Q: What surface of the target does this binder cover?

A: The target is a DUF6283 family protein from Glycomyces. The binder, a helical miniprotein of 64 residues, covers a largely nonpolar helical patch bearing an arginine, and a neighboring loop with a tryptophan. All structures and outcomes here are computed predictions, with no experiment behind them.

Q: The target sequence is: MPHRTPPPSNDARAATDPEWVCEDPGGVWGVVRVDNAAGYRRTPCDTCPWRKDAPLGVFPDSVFESSRHTSVHQDWDGVIPNRFGCHSTAPGTGAKASLTCAGFLAVAGHENIGVRLSVLNGSIAPEALQPGDDWPELYSSYDEMAEANRAANAMKRGDR

The starting binder is: MIEKAKEIVEEFKDLPGFEKVLEILSEASYNLALNTKDEKKHSEYTNALILASLSKRELYKLNQ

Structure prediction before any mutation:
């Protein structure tokens, strides 16, 4: 599968970050490679797509298709699937490292064997696989999130 | 371990209930690993989890 490098940004990490595979050509949508697992977010970021209050129709359907392997019916080339990346820690954001998304962990982490192994070895707290008490409302599954966005994208195409 | 998972799935793919057995094994292995302090047993349960999880994924691929 061809490697895709994120576009250049004001963050030098973006050009060479081995932990991130950008699924959105100019943006923040991506997955975190398991090879050299960094940390994870403890709460959903303001732009987390797993939040029901996230803007819809911002990302093309293709990124939802490409990141599905993190959360549902994984089709992978290696042993362990990638993890869903936190948008606020994408290479172009100024963050020091690419982190696993908190919304993903809380909703779909139990579906990802790499996440479960990280819980077993102590690198992810078991509490991360549950939403916190004061969190915004999240979608209940990857497919619920993806369908909400697909529907919004379809409406925008119809409005044109 | 992927090769072992493929072998297991090829052998049992047509048995009714095989997918359910893999799910039970996966969850049991995970919970056993979570609840043991014995380093050797923890490793054994973790390996069982990995094999069951890979077998479940291999079975899913065949059913597509």
């Amino acid at each position: 599968m061809p490697h895709r490098t994120p576009p250049p940004s004001n963050d030098a990490r973006a050009a060479t970050d081995p932990e991130w595979v950008c699924e959105d050509p100019g943006g923040v949508w991506g997955v975190v490679r398991v090879d050299n697992a960094a940390g994870y977010r403890r709460t959903p970021c303001d732009t987390c797509p797993w939040r029901k209050d996230a803007p819809l129709g911002v990302f093309p359907d293709s990124v939802f298709e490409s990141s599905r392997h993190t959360s549902v019916h994984q089709d992978w080339d290696g042993v362990i699937p990638n993890r869903f990346g936190c948008h606020s820690t994408a290479p172009g954001t100024g963050a020091k490292a690419s982190l696993t998304c908190a919304g993903f962990l809380a909703v779909a982490g139990h579906e990802n064997i790499g996440v479960r192994l990280s819980v077993l070895n102590g690198s992810i707290a078991p509490e991360a696989l549950q939403p916190g008490d004061d969190w915004p409302e999240l979608y209940s599954s990857y497919d619920e999130m993806a369908e909400a966005n697909r529907a919004a994208n379809a409406m925008k195409r119809g409005d044109r | 371990m992927i090769e072992k998972a493929k072998e297991i799935v090829e052998e049992f793919k047509d048995l009714p209930g095989f997918e359910k057995v893999l799910e039970i094994l996966s969850e049991a292995s995970y919970n056993l690993a979570l609840n043991t302090k014995d380093e050797k047993k923890h490793s054994e349960y973790t390996n069982a989890l990995i094999l069951a999880s890979l077998s479940k994924r291999e079975l899913y691929k065949l059913n597509q």

How do they fit together?

A: From the binder's second helix, Tyr30, Ala33 and Leu34 gather around target Leu120, and Glu27 forms a salt bridge with target Arg116. The third helix meets target Ile113, Leu117, Leu120 and Trp76, while the first touches Val79. Each trial mutates the binder and is compared with the reference, the best design so far.

Q: The first trial changes isoleucine 50 to phenylalanine and arginine 57 to methionine, both in the third helix. What happens?

A: Predicted binding is about the same. The larger ring at 50 trades target Leu117 for Ile80 and Ile113, and Met57 lies against target Trp76 as the arginine does. Binder Thr46 gains target Leu120, while binder Ile2 loses Val79. Gains and losses may cancel, and the starting design remains the reference.

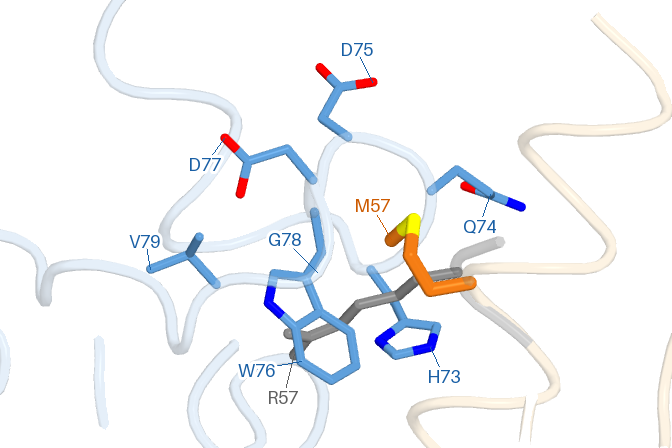
Arginine 57 to methionine near target Trp76, with the old side chain gray, the new one orange and target residues blue. These views use one predicted model apiece and draw its polar contacts as dashes; the discussion ignores those that don't recur across predictions.

Q: What about tyrosine 30 to glutamate, with arginine 57 to methionine?

A: It ranks far lower, and no reliable complex emerges. Tyr30 normally rests on target Arg116 and Leu120. Since Met57 is tolerated in the previous pairing, the likelier cause is a charge replacing that ring beside a leucine.

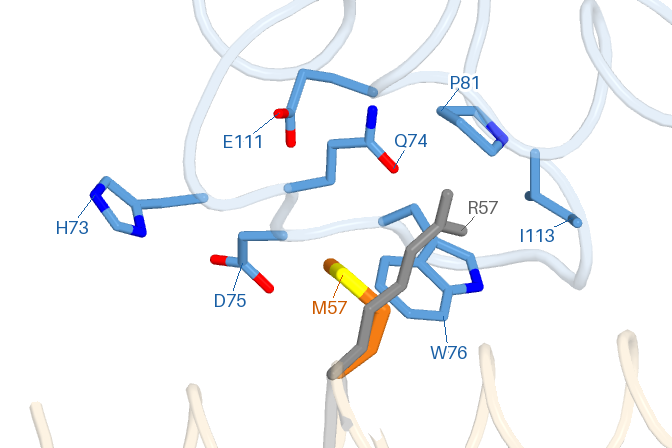
Arginine 57 to methionine near target Trp76, overlaid on the reference pose.

Q: Glutamate 27 to glutamine and alanine 33 to glycine, in the second helix?

A: Predicted affinity is far lower, and the binder's placement becomes uncertain. Glutamine lacks the charge for the salt bridge to target Arg116. Glycine removes the methyl group touching target Leu120 and tends to loosen helices. Either could contribute.

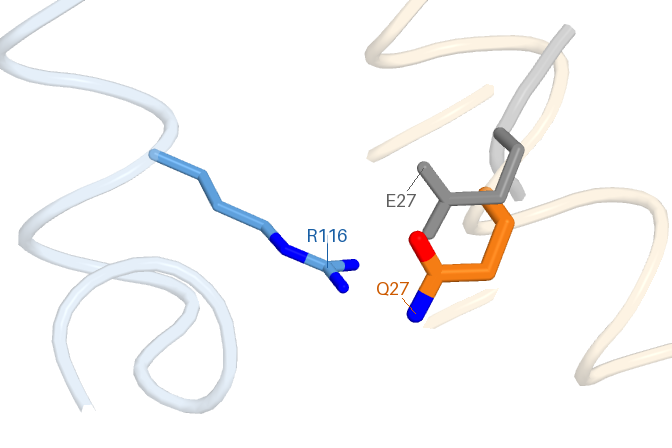
Glutamate 27 to glutamine beside target Arg116.

Q: Leucine 49 to lysine and arginine 57 to lysine?

A: This variant is predicted to bind much worse, with no dependable docking. In the reference, Leu49 contacts target Ile113 and Arg57 contacts target Trp76. Lysine keeps the charge at 57 but introduces one at 49, plausibly a poor match for isoleucine.

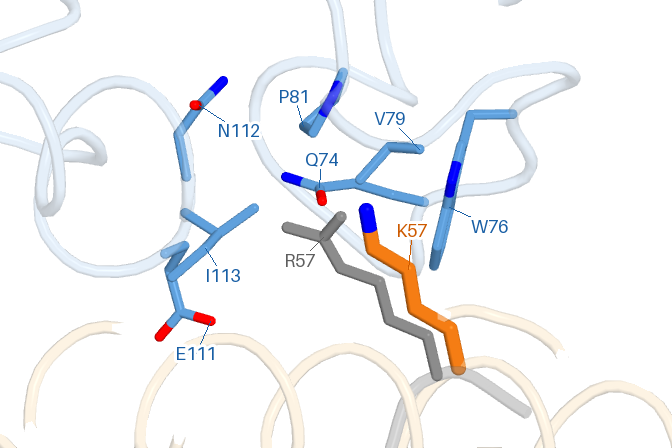
Arginine 57 to lysine near target Trp76 and Ile113, overlaid on the reference pose.

Q: Serine 53 to lysine and lysine 61 to asparagine, along the third helix?

A: The pair is far inferior by the score, and its binding position is unresolved. Little Ser53 sits against target Ile113, whereas Lys61 has no stable partner. A long, positive side chain at 53 might crowd that spot or repel target Arg116.

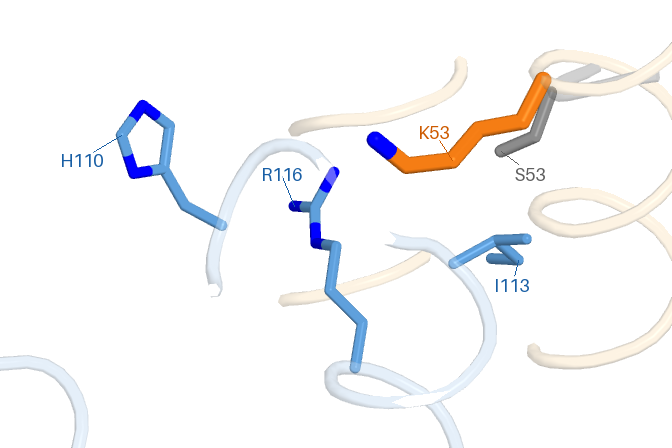
Serine 53 to lysine near target Ile113 and Arg116, overlaid on the reference pose.

Q: How do tyrosine 30 to leucine and leucine 49 to methionine fare?

A: Predicted binding is much weaker, without a trustworthy arrangement. Both replacements are nonpolar, so greasiness alone seems insufficient. Leucine may miss the ring's broad contact with target Arg116 and Leu120, or methionine may fit target Ile113 less well.

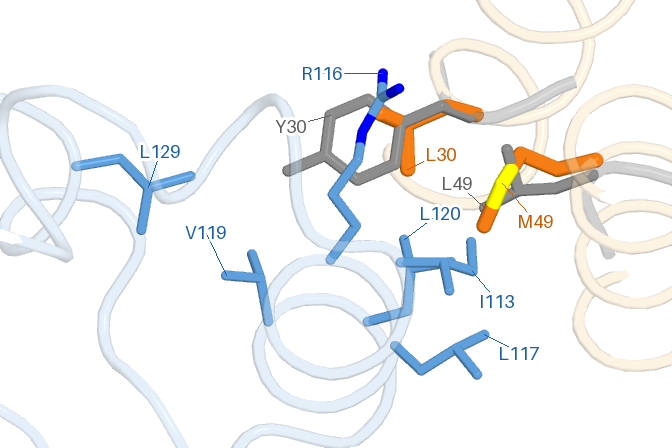
Tyrosine 30 to leucine and leucine 49 to methionine near target Ile113, Arg116 and Leu120, overlaid on the reference pose.

Q: And glutamate 27 to aspartate with tyrosine 30 to leucine?

A: That ranks far lower, again with no settled complex. Aspartate keeps the charge but has less reach toward target Arg116, and leucine removes the ring lying against the same arginine. Their effects cannot be separated.

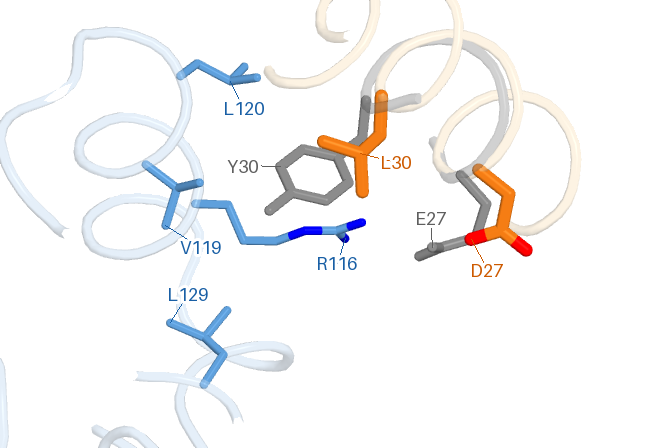
Glutamate 27 to aspartate and tyrosine 30 to leucine near target Arg116 and Leu120, overlaid on the reference pose.

Q: Glutamate 27 to tyrosine and arginine 57 to serine?

A: Predicted affinity is lower. The salt bridge to target Arg116 disappears, Tyr27 finds no lasting contact, and binder Ile2 leaves target Val79. Ser57 still touches target Trp76 and adds a hydrogen bond to the Gly78 backbone, apparently too little to compensate.

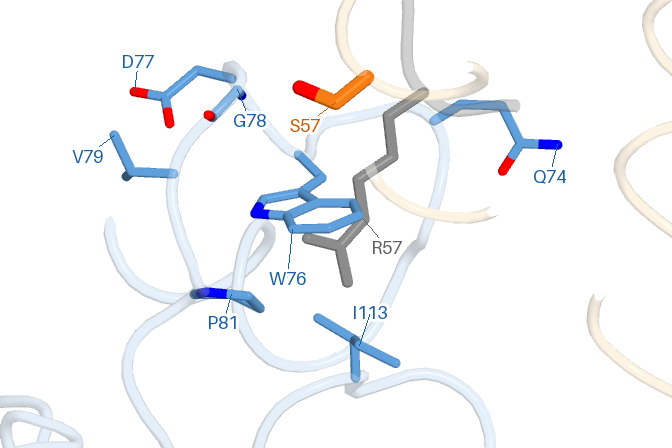
Arginine 57 to serine near target Trp76 and Gly78.

Q: Glutamate 27 to asparagine, with tyrosine 60 to leucine near the binder's end?

A: The ranking is essentially unchanged, so the reference stays. Asn27 holds target Arg116 by a hydrogen bond in place of the salt bridge. Leu60 reaches target Gln74, where the tyrosine has no regular contact, and binder Lys56 meets target His73. These loop contacts may offset the lost charge.

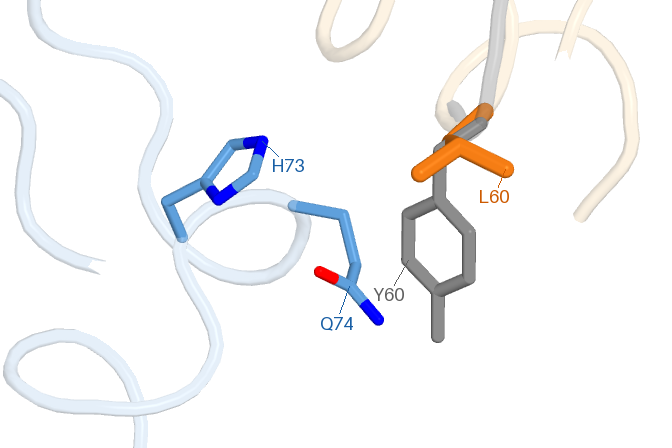
Tyrosine 60 to leucine beside target His73 and Gln74.

Q: Isoleucine 2 to arginine, in the first helix, and tyrosine 30 to methionine?

A: The design is predicted to bind far worse and cannot be placed with confidence. Arginine puts a charge where Ile2 touches target Val79, and a flexible chain replaces the ring on target Arg116 and Leu120. The ring is the stronger suspect, since the Val79 contact vanishes in the first trial without a net cost.

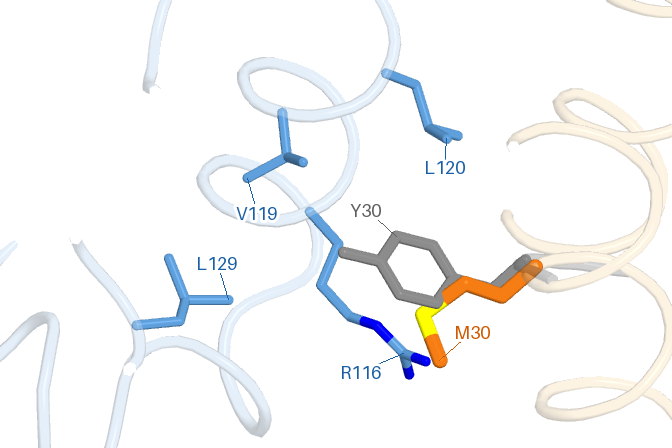
Tyrosine 30 to methionine near target Arg116 and Leu120, overlaid on the reference pose.

Q: Tyrosine 30 to aspartate and leucine 34 to glutamate?

A: By the score this is far inferior, and the docking is unreliable. Both original residues cover target Leu120. Two carboxylates there would probably pay heavily for shedding water, even with target Arg116 nearby.

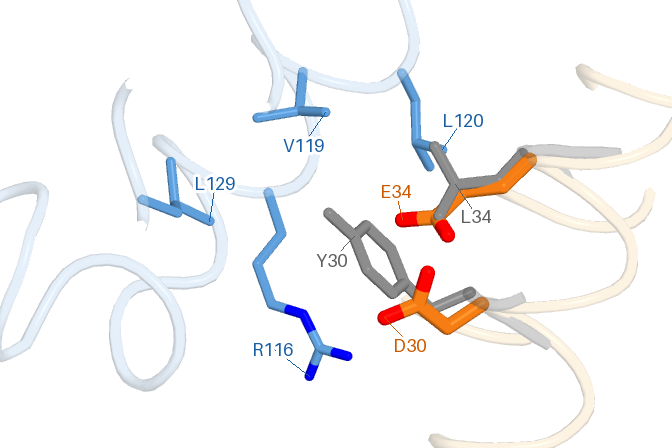
Tyrosine 30 to aspartate and leucine 34 to glutamate around target Leu120, overlaid on the reference pose.

Q: Serine 26 to glutamate and alanine 33 to methionine, both in the second helix?

A: Predicted binding is far weaker, with no clear bound arrangement. Ser26 only grazes target Arg116, while Ala33 sits against target Leu120. Methionine may be too large for that space, though the glutamate could also be responsible.

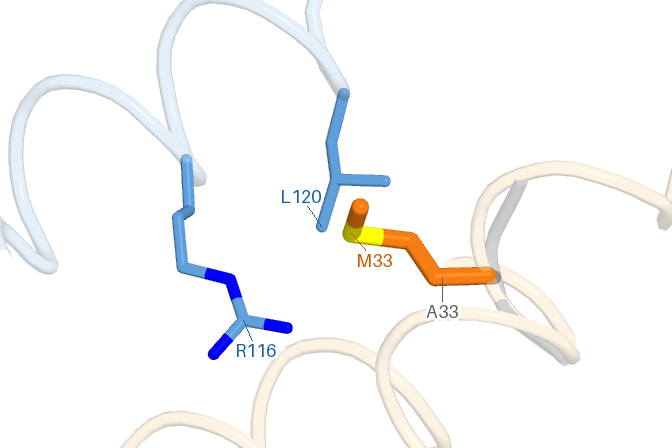
Alanine 33 to methionine near target Arg116 and Leu120, overlaid on the reference pose.

Q: Isoleucine 2 to leucine and leucine 34 to methionine?

A: It ranks about level with the reference, which is kept. Leu2 lets go of target Val79, while Met34 retains target Leu120 and extends to Val119. Position 34 seems to accept another nonpolar chain.

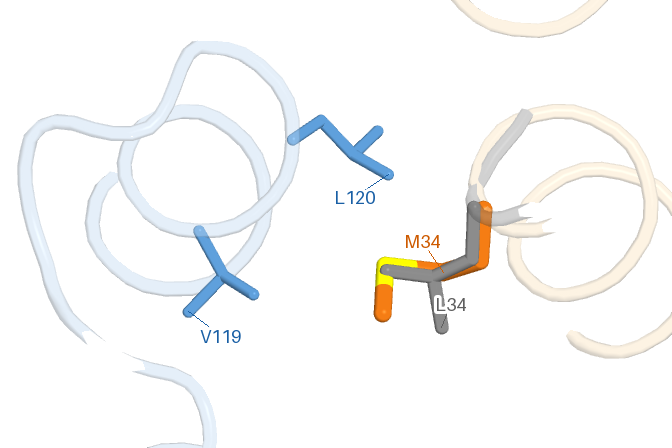
Leucine 34 to methionine beside target Val119 and Leu120.

Q: Glutamate 27 to glutamine and lysine 61 to histidine?

A: Predicted affinity is much lower. Gln27 exchanges the salt bridge for a hydrogen bond to target Arg116, and His61, replacing an unengaged lysine, just brushes target Trp76 and Asp77. Since Asn27 makes a similar exchange in a neutral trial, these contacts do not explain so large a drop.

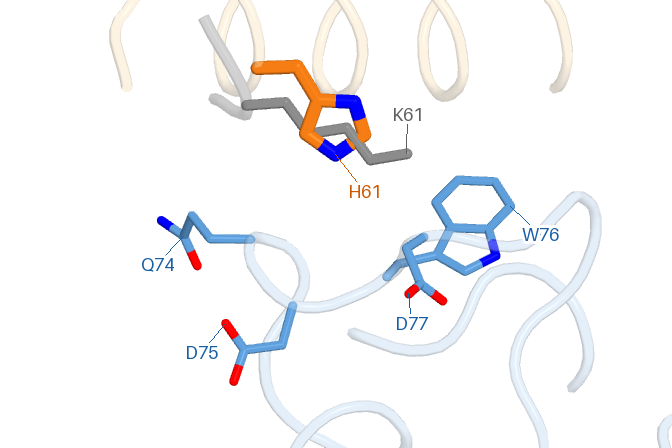
Lysine 61 to histidine near target Trp76 and Asp77.

Q: Tyrosine 30 to phenylalanine and arginine 57 to glutamine?

A: This design is predicted to bind better and becomes the reference. Phe30 keeps target Arg116 and Leu120 and adds Val119, perhaps because a ring without the hydroxyl suits this nonpolar patch. Gln57 stays against target Trp76 and also hydrogen-bonds to its backbone. Binder Thr46 gains target Leu120 and binder Leu49 gains Arg116, while Ile2 loses Val79. Neither mutation can claim the credit alone.

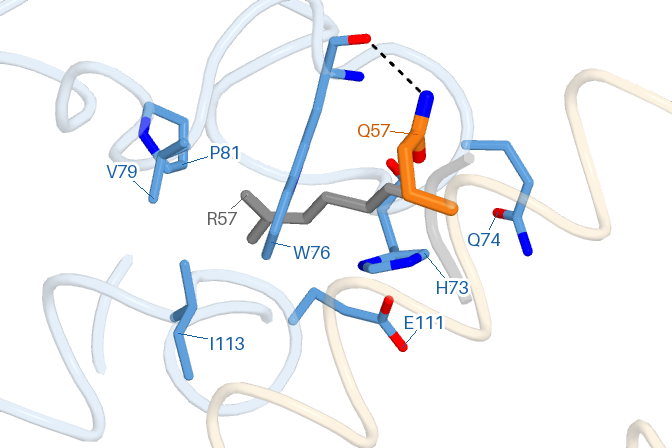
Arginine 57 to glutamine beside target Trp76.

Q: From there, phenylalanine 30 to tyrosine, with histidine 42 to leucine in the third helix?

A: It ranks lower, so Phe30 and His42 stay. Tyr30 gives up target Val119, and the new contacts of binder Thr46 and Leu49 go too. In the reference, His42 touches target Leu120 and hydrogen-bonds to its backbone. Leucine's side chain cannot form that bond and makes no persistent contact. Both changes may matter.

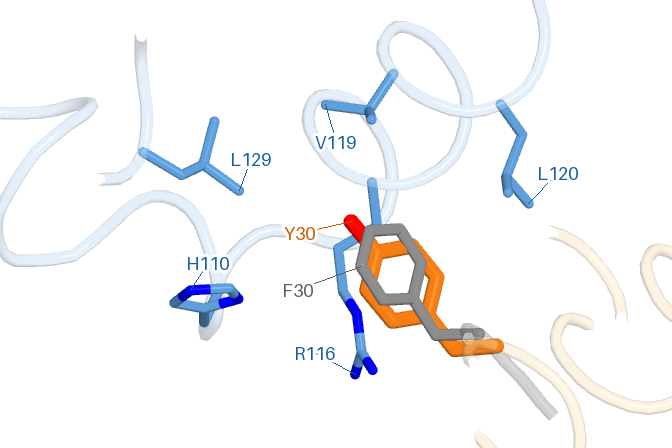
Phenylalanine 30 to tyrosine near target Arg116, Val119 and Leu120.

Q: Serine 26 to isoleucine and serine 53 to aspartate?

A: Predicted binding is stronger, and both mutations are carried forward. Ile26 turns a glancing touch into real packing against target Arg116, whose side chain has a nonpolar stem. Asp53 stays against target Ile113. Its charge might suit the nearby arginine, but no salt bridge appears. Binder His42 and Thr46 stop packing against target Leu120, and each mutation's share of the gain is unknown.

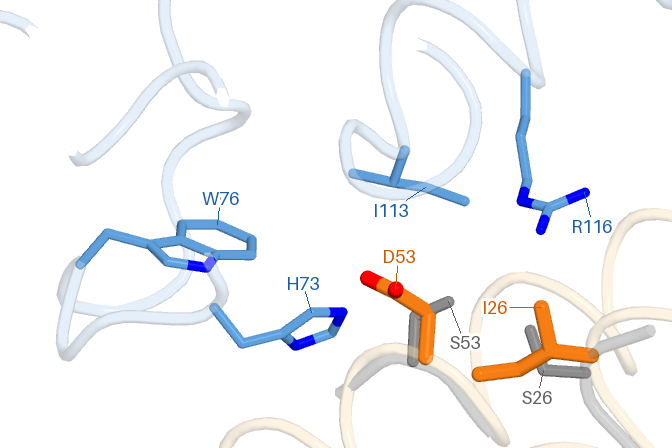
Serine 26 to isoleucine and serine 53 to aspartate near target Ile113 and Arg116.

Q: Which design is best overall?

A: That last one, which ranks far higher than the start and has a confidently predicted interface. It carries Ile26, Phe30, Asp53 and Gln57, and its sequence is: MIEKAKEIVEEFKDLPGFEKVLEILIEASFNLALNTKDEKKHSEYTNALILADLSKQELYKLNQ

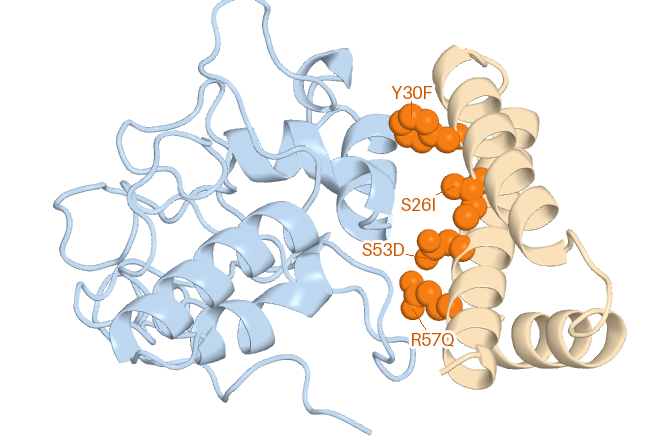
The final complex, with the target pale blue, the binder pale orange and side chains that differ from the start as orange spheres.

Q: What does this target want from a binder?

A: The predictions favor an aromatic ring at binder position 30, with phenylalanine covering target Arg116, Val119, Leu120 and, in the final complex, Leu129. Target Arg116 is flanked by nonpolar Ile26 and acidic Glu27. Target Leu120 suits a small alanine at 33 and leucine or methionine at 34.

On the binder's third helix, they favor nonpolar Leu49 and Ile50 against target Ile113 and Leu117, with a short residue such as aspartate at 53. Leu54 and Gln57 lie against target Trp76. Binder Lys56 and Tyr60 meet target His73, and Lys61 forms a salt bridge with target Asp75.

The predictions argue against nonaromatic residues at 30, acids over target Leu120, glycine or bulk at 33, lysine at 49 or 53, and glutamine at 27. Because every trial pairs two mutations, each of these warnings remains an inference.